Side-chain preferences of a minibinder against a phasin

A phenylalanine near the amino terminus, one of only two in a sequence rich in alanine, glutamate and basic residues, marked one end of the binding site. The target was the polyhydroxyalkanoate synthesis regulator phasin from the Terrabacteria group, possibly a single domain of it. All structures and outcomes here were computed, and no statement about binding rests on experiment.

The target sequence was: MTTEEKSGREGRGAFYEISRKVLLAAIGAAVVAQDEIEGFVNRLVERGEMAEKDARKLVQEVLDRREKLEKERRASREQARAGAVATRADVEALSARIAELNKKIEELKKEKGV

The starting design, a minibinder of 88 residues, was: LSELERQMETVRSNLEDLLEVFGDPDDDSPEGRAFYLAISIAYRFMKRALPLFRRFAGAEDPEEQRELIREMARGIDSIHDIFEVLLQ

Folding the sequences together gives this model.
């Protein structure tokens, strides 16, 4: 028994949660396919960084969430057909959110010496 | 409208700078790979978002305009969630 097993377990907890949040956000951004999610997780298993049991649970959770979000998007589209027009306010809100995001990215660049 | 496009291009460019520096496998830790994945996802969305915005700007159908702006907003909000994790 080595300290690597204990460290791996502790790293697994934090790393698992970070990976979960990142993959769930990727689903929300609609930028990943199922095979890309599986590929990322499978590479972690191949490198010994995640147990196969944990990988299967993570993939299933992410794919279940994707299905739930697609169902919600379909319902939201049906609602939008009857909605009032507010596109100028929506554009201004989006612009503000993008400006905030850019500030976060610039903070990250500064922290990383970019 | 051109202001929004400029802001989106700025975000994309800043993410590209991060990827160029941090796409190096020197950080072989699980945390480093999760970090790189997060930046990659944000970058991929911003690359997708510019065409969505251009469709929005050229769309005449109000329903299409609303759907495009909602899709962009959802993606931007998801990327905000990613950066909350990265900046902890």
């Amino acid at each position: 028994m080595t300290t690597e097993e204990k460290s791996g377990r502790e790293g697994r907890g934090a790393f698992y949660e970070i990976s979960r949040k990142v993959l769930l956000a990727a689903i929300g951004a609609a930028v990943v396919a199922q095979d890309e999610i599986e590929g990322f997780v499978n590479r972690l298993v191949e490198r010994g960084e995640m147990a196969e049991k944990d990988a299967r649970k993570l993939v299933q959770e992410v794919l279940d969430r994707r299905e739930k979000l697609e169902k919600e998007r379909r319902a939201s589209r049906e609602q939008a057909r009857a909605g009032a027009v507010a596109t100028r306010a929506d554009v201004e809100a989006l612009s503000a959110r993008i400006a905030e995001l850019n500030k976060k990215i610039e903070e990250l660049k500064k922290e990383k010496g970019v | 409208l051109s202001e929004l496009e400029r802001q989106m291009e700025t975000v994309r460019s800043n993410l590209e700078d991060l990827l160029e520096v941090f796409g190096d496998p020197d950080d072989d830790s699980p945390e480093g790979r999760a970090f790189y994945l997060a930046i990659s996802i944000a970058y991929r969305f911003m690359k997708r978002a510019l065409p969505l915005f251009r469709r929005f700007a050229g769309a005449e159908d109000p329903e299409e305009q609303r759907e495009l702006i909602r899709e962009m907003a959802r993606g931007i909000d998801s990327i905000h969630d990613i950066f909350e994790v990265l900046l902890q």

The binder's second helix faced the target's Phe15 and the stretch running to Glu49, while its first and third helices lay mainly against the target's carboxy-terminal helix. A script chose the swaps, and each candidate was built on the best design so far and compared with it.

The first candidate, I69L, was level with the starting design by the score. Ile69, on the binder's third helix, had rested against the target's Asp90, Val91 and Leu94. Leucine kept Asp90 and Leu94 but left Val91, while the binder's Glu63 and Arg66 picked up contacts with the target's Ala80 and Ala84, respectively. Moving the branch point of the side chain apparently redistributed the packing without improving it.

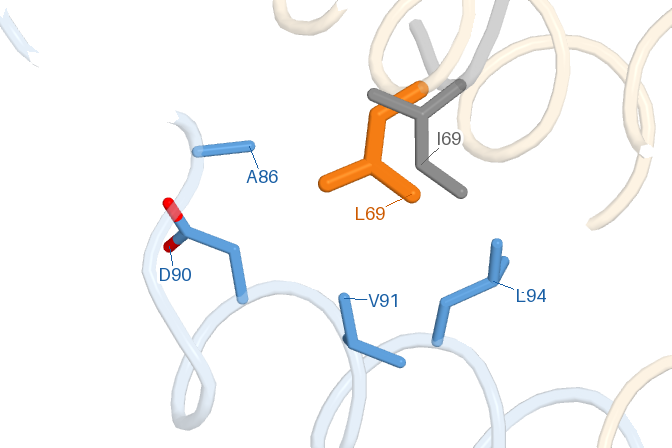
The I69L swap beside the target's Ala86, Asp90, Val91 and Leu94, with the old side chain in gray, the new one in orange and target residues in blue. In every panel, a dashed line is a polar contact in that particular model; only those that persist from model to model count as bonds in the text.

F83I also left the score essentially unchanged. Further along the third helix, Phe83 had covered the target's Leu101, Lys104, Ile105 and Leu108. The smaller isoleucine reached all but Leu108, and the binder's Asn14 gained a hydrogen bond to the target's Glu106. An aromatic ring seemed dispensable on this largely aliphatic surface.

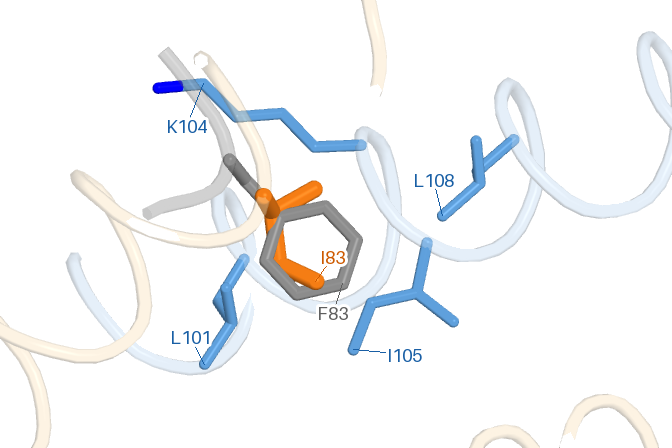
F83I with the target's Leu101, Lys104, Ile105 and Leu108.

With F56W, the design was neither superior nor inferior. Phe56, on the binder's second helix, had touched only the target's Val91, and tryptophan did the same. The larger ring found no additional partner, which may explain why its bulk brought no benefit.

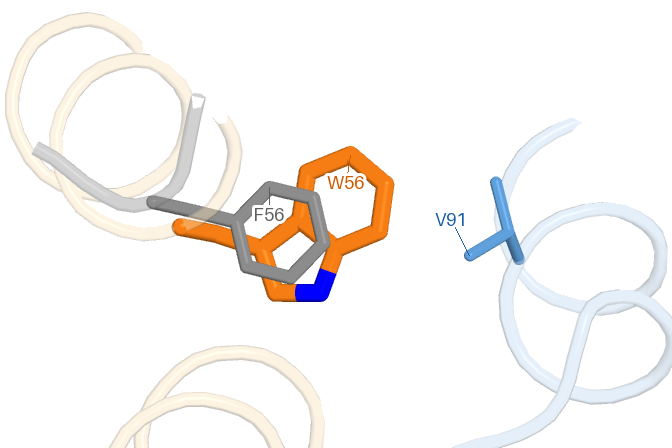
F56W next to the target's Val91.

The F35L candidate scored about the same as the starting design. Phe35, on the second helix, had lain against the target's Leu108 and Lys112. Leucine retained only Leu108, which the binder's Ile39 now also touched, perhaps in compensation. Elsewhere, the binder's Arg44 and Arg48 lost hydrogen bonds to the backbone of the target's Val31 and Ala29, at no evident net cost.

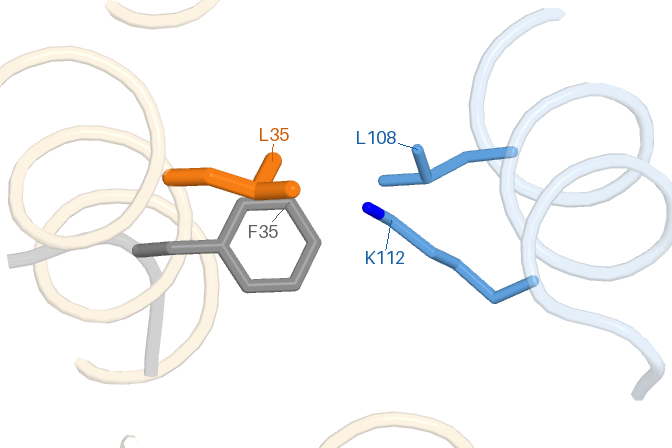
F35L alongside the target's Leu108 and Lys112.

A34L produced a design that was far superior by the score. Ala34, early in the second helix, had reached only the target's Phe15. Leucine kept that contact and extended to Ile18, Ser19, Val22 and Phe40, bridging both of the target's phenylalanines. The likely explanation was that a methyl group had left this mostly hydrophobic pocket underfilled, and that leucine buried much more of it. The surrounding interface also adjusted: the binder's Ser78 gained a hydrogen bond to the backbone of the target's Ala29, while its Leu37 lost contact with the target's Val22 and its Phe83 with Leu101. The swap was carried forward in the new best design so far.

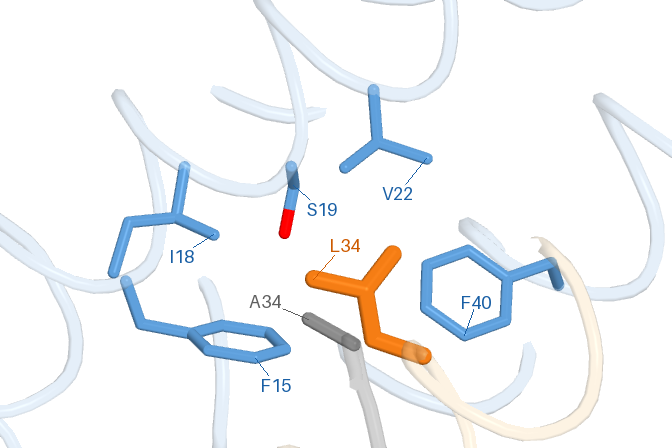
A34L among the target's Phe15, Ile18, Ser19, Val22 and Phe40.

R33M made no appreciable difference to the score. Arg33, adjacent to the new leucine, had formed a salt bridge with the target's Glu49 but also sat near the like charges of Arg43 and Arg47. Methionine gave up the bridge and settled against the target's Phe40, Arg43, Leu44 and Arg47. The lost attraction may have been offset by relief from repulsion and by the added nonpolar contact.

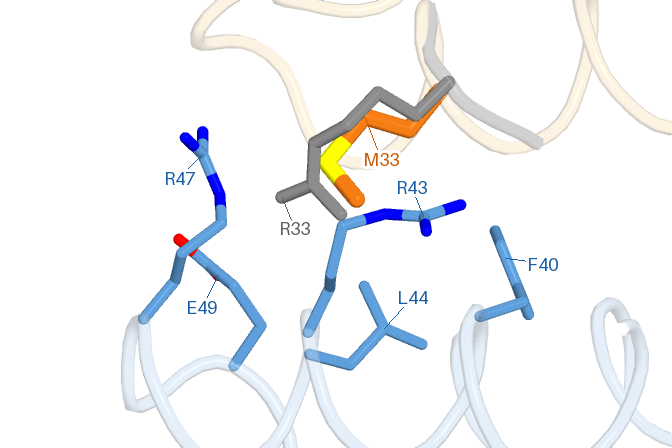
R33M with the target's Phe40, Arg43, Leu44, Arg47 and Glu49.

The H80L candidate was inferior to the best design so far by the score. His80, on the third helix, had nestled among the target's Arg97, Glu100, Leu101 and Lys104, hydrogen bonding to Lys104 and to the backbone of Arg97. Leucine touched the same residues but could form neither bond. The binder's Ser78 also lost its bond to the target's Ala29, and its Ile76 parted from Leu94. Either the local or the more distant losses could have contributed in this design, and the swap was discarded.

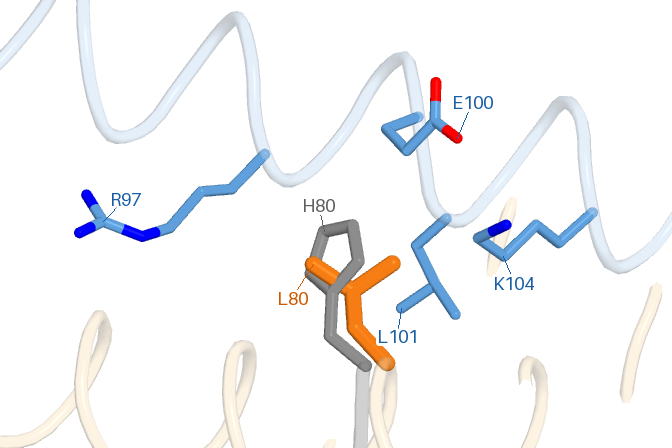
H80L amid the target's Arg97, Glu100, Leu101 and Lys104.

I69L, now made in the design containing Leu34, again scored on a par with its parent. Here the binder's Ile69 had contacted the target's Val91 and Leu94, whereas leucine met only Asp90. That both hydrophobic contacts could be surrendered suggested that this position contributed little.

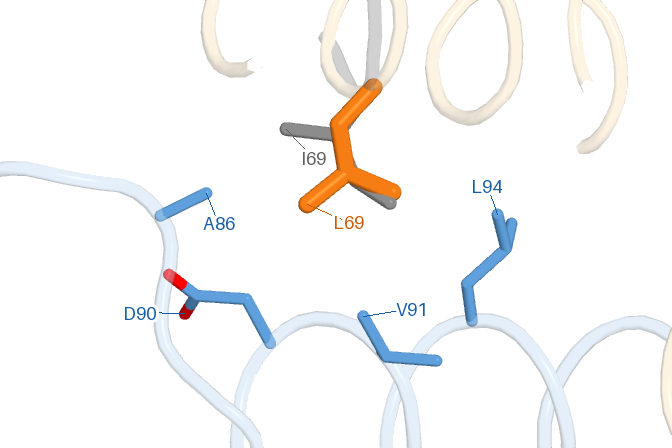
I69L in the Leu34 design, with the target's Ala86, Asp90, Val91 and Leu94.

By the score, A42M was inferior, and it was not retained. Neither alanine nor methionine at this position on the second helix made steady contact with the target, so direct contacts did not explain the result. The binder's Glu84 and Leu87 did lose their packing against the target's Lys104, and Asp28 lost a backbone hydrogen bond to the target's Arg47. The longer side chain may have disturbed the arrangement of the binder's own helices.

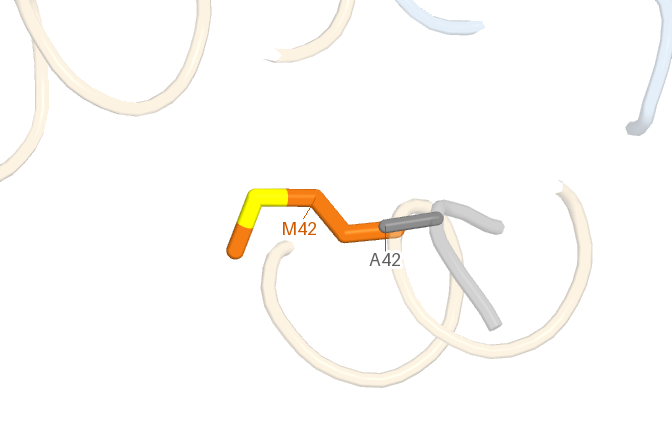
A42M, with no target residue close enough to be drawn.

F45E proved superior by the score to the best design so far. Phe45, on the second helix, had leaned on Ala29 and Val31 in a target loop. Glutamate preserved both contacts, added Ala30 and formed hydrogen bonds to the backbone of Ala30 and Val31. Although this loop had nonpolar side chains, its backbone offered amide groups that a carboxylate could engage and a phenyl ring could not, which probably accounted for the gain. The binder's Arg48 and Arg74 also came against the target's Ala30, while Arg44 exchanged its hydrogen bond to Val31 for a packing contact. Glu45 was carried forward together with Leu34.

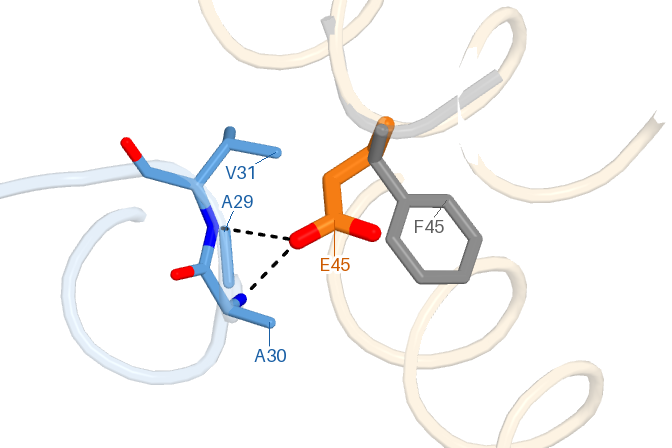
F45E at the target's Ala29, Ala30 and Val31.

The score was effectively unmoved by R33L. In the updated binder, Arg33 had touched the target's Phe40 and Arg47 and paired with Glu49, but leucine contacted Arg47 alone. As with methionine, removing the charge eliminated an attraction and a repulsion together, and the two may have roughly cancelled.

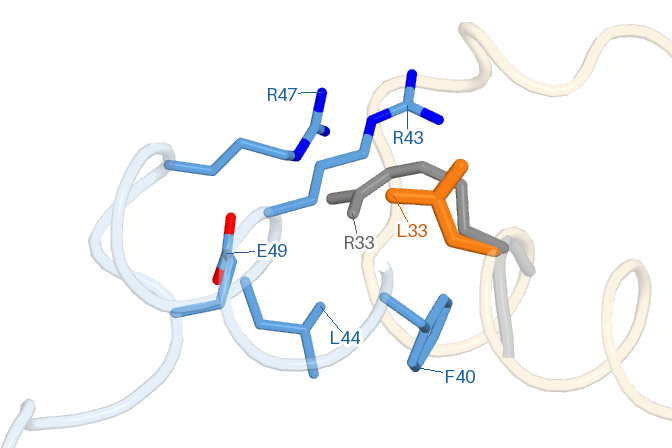
R33L near the target's Phe40, Arg43, Leu44, Arg47 and Glu49.

H80N yielded a candidate comparable in score to the best design so far. Of the target residues that the binder's histidine had packed against, asparagine kept such contact only with Leu101, yet it preserved the hydrogen bonds to Lys104 and the Arg97 backbone. A small amide thus appeared able to stand in for the imidazole ring.

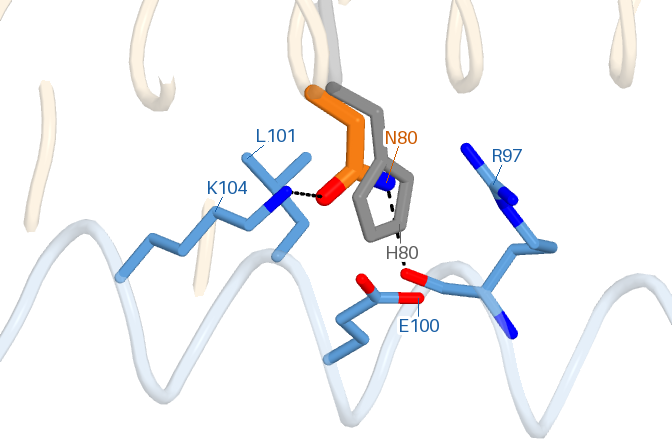
H80N with the target's Arg97, Glu100, Leu101 and Lys104.

When H80L was made in the design carrying Leu34 and Glu45, it scored about even with that design. Leucine again kept the packing against the target's Arg97, Glu100, Leu101 and Lys104 and forfeited the hydrogen bonds. This time, however, the binder's Ser78 gained its bond to the target's Ala29 instead of losing it. The bonds at position 80 were therefore not a fixed requirement, and the earlier penalty seemed to depend on the rest of the interface.

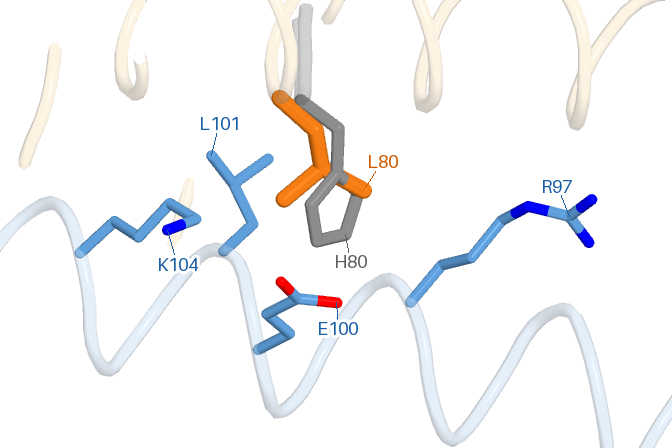
H80L in the Leu34 and Glu45 design, with the target's Arg97, Glu100, Leu101 and Lys104.

V21K brought no real change in score. Val21, on the binder's first helix, had touched the target's terminal Val114, and lysine maintained that contact without forming a salt bridge. The position was probably peripheral enough to accept either a hydrophobic or a charged residue.

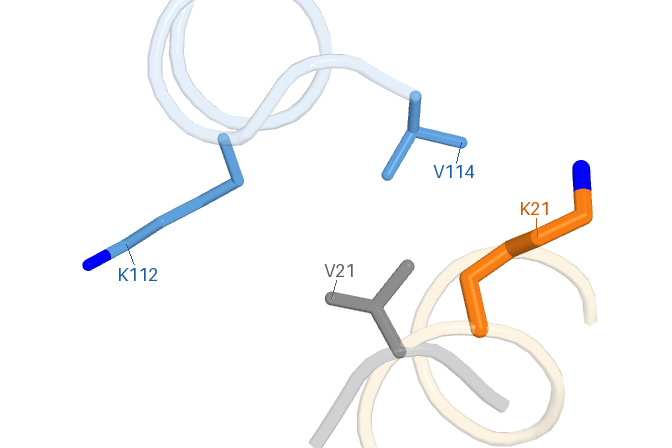
V21K beside the target's Lys112 and Val114.

The F83W candidate was likewise equivalent by the score. Tryptophan retained the contacts of the binder's Phe83 with the target's Lys104, Ile105 and Leu108, and added a hydrogen bond to the Lys104 backbone. Meanwhile, the binder's Val11 lost touch with the target's Ile105. Taken with the isoleucine result, this suggested that the surface accommodated hydrophobic side chains of quite different sizes.

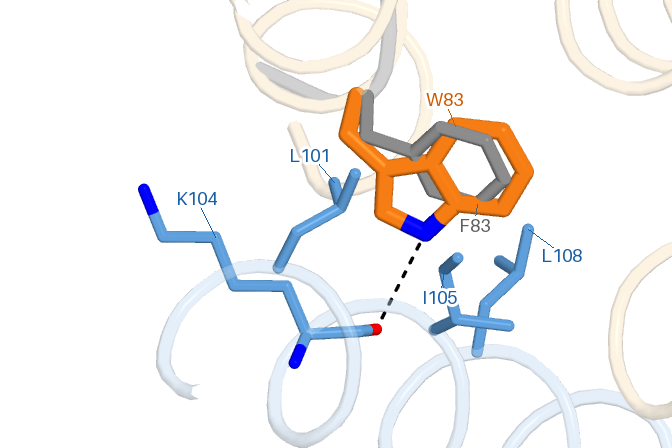
F83W against the target's Leu101, Lys104, Ile105 and Leu108.

After E31F, the score stood about where it had been. Glu31, near the start of the binder's second helix, had contacted the target's Phe15, and phenylalanine reached Ile18 as well. Leu34 already covered both residues, so a ring at the rim of the same pocket may have had little surface left to bury.

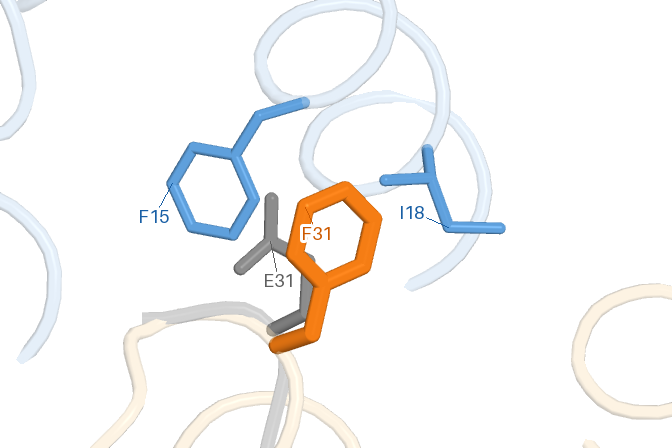
E31F with the target's Phe15 and Ile18.

R33Q amounted to a tie with the best design so far. Glutamine lacked the salt bridge from the binder's Arg33 to the target's Glu49 and only grazed Phe40, Leu44 and Arg47. That such a loosely engaged residue scored like arginine, as methionine and leucine had, implied that position 33 added little on balance.

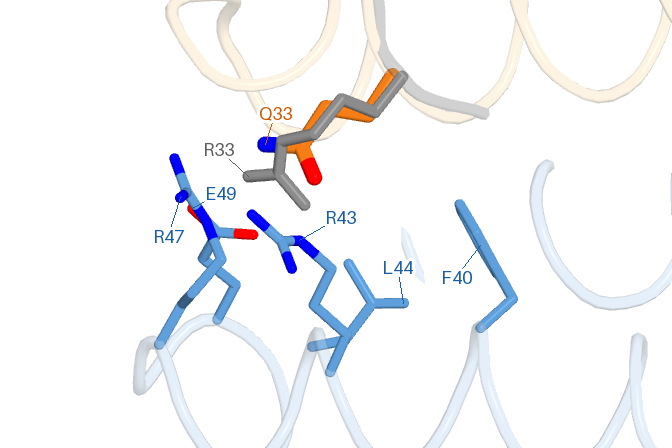
R33Q near the target's Phe40, Arg43, Leu44, Arg47 and Glu49.

The best design overall was A34L/F45E, which was far superior to the starting design by the score and had a confidently predicted interface.

Its sequence was: LSELERQMETVRSNLEDLLEVFGDPDDDSPEGRLFYLAISIAYREMKRALPLFRRFAGAEDPEEQRELIREMARGIDSIHDIFEVLLQ

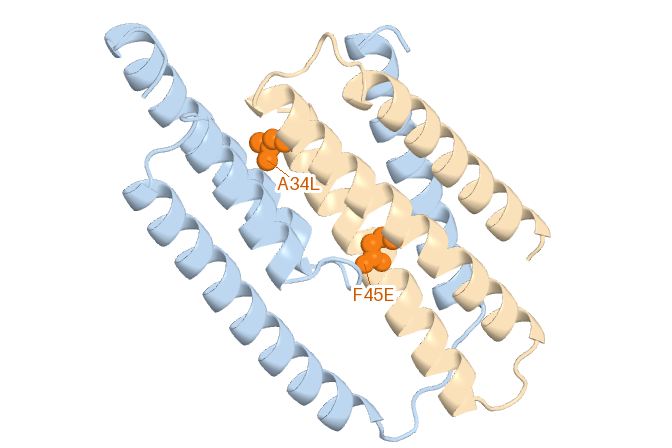
The whole final complex, with the target in pale blue, the binder in pale orange and the side chains that differ from the start as orange spheres.

The predictions favored, above all, a hydrophobic side chain of leucine's size at binder position 34, filling the target pocket formed by Phe15, Ile18, Ser19, Val22 and Phe40. They next favored a hydrogen-bond acceptor, here glutamate, at position 45, facing the backbone of the target's Ala30 and Val31. The modelled interface also included the binder's Leu4, Met8, Val11, Leu15, Ile76 and Ile79 along the target's carboxy-terminal helix, with salt bridges from Asp17 and Asp77 to the target's Lys109 and Arg97, although none of these was varied.

Binder position 83 accepted each hydrophobic residue tried, and positions 21, 31, 33, 35, 56 and 69 tolerated their swaps without gain. At position 80, a polar residue able to bond to the target's Arg97 and Lys104 was the safer choice, since leucine was inferior in one design and neutral in another. The predictions argued against leaving alanine in the pocket at position 34, presenting a phenyl ring to the loop at position 45, and introducing methionine at position 42, where the extra bulk found no part of the target to hold.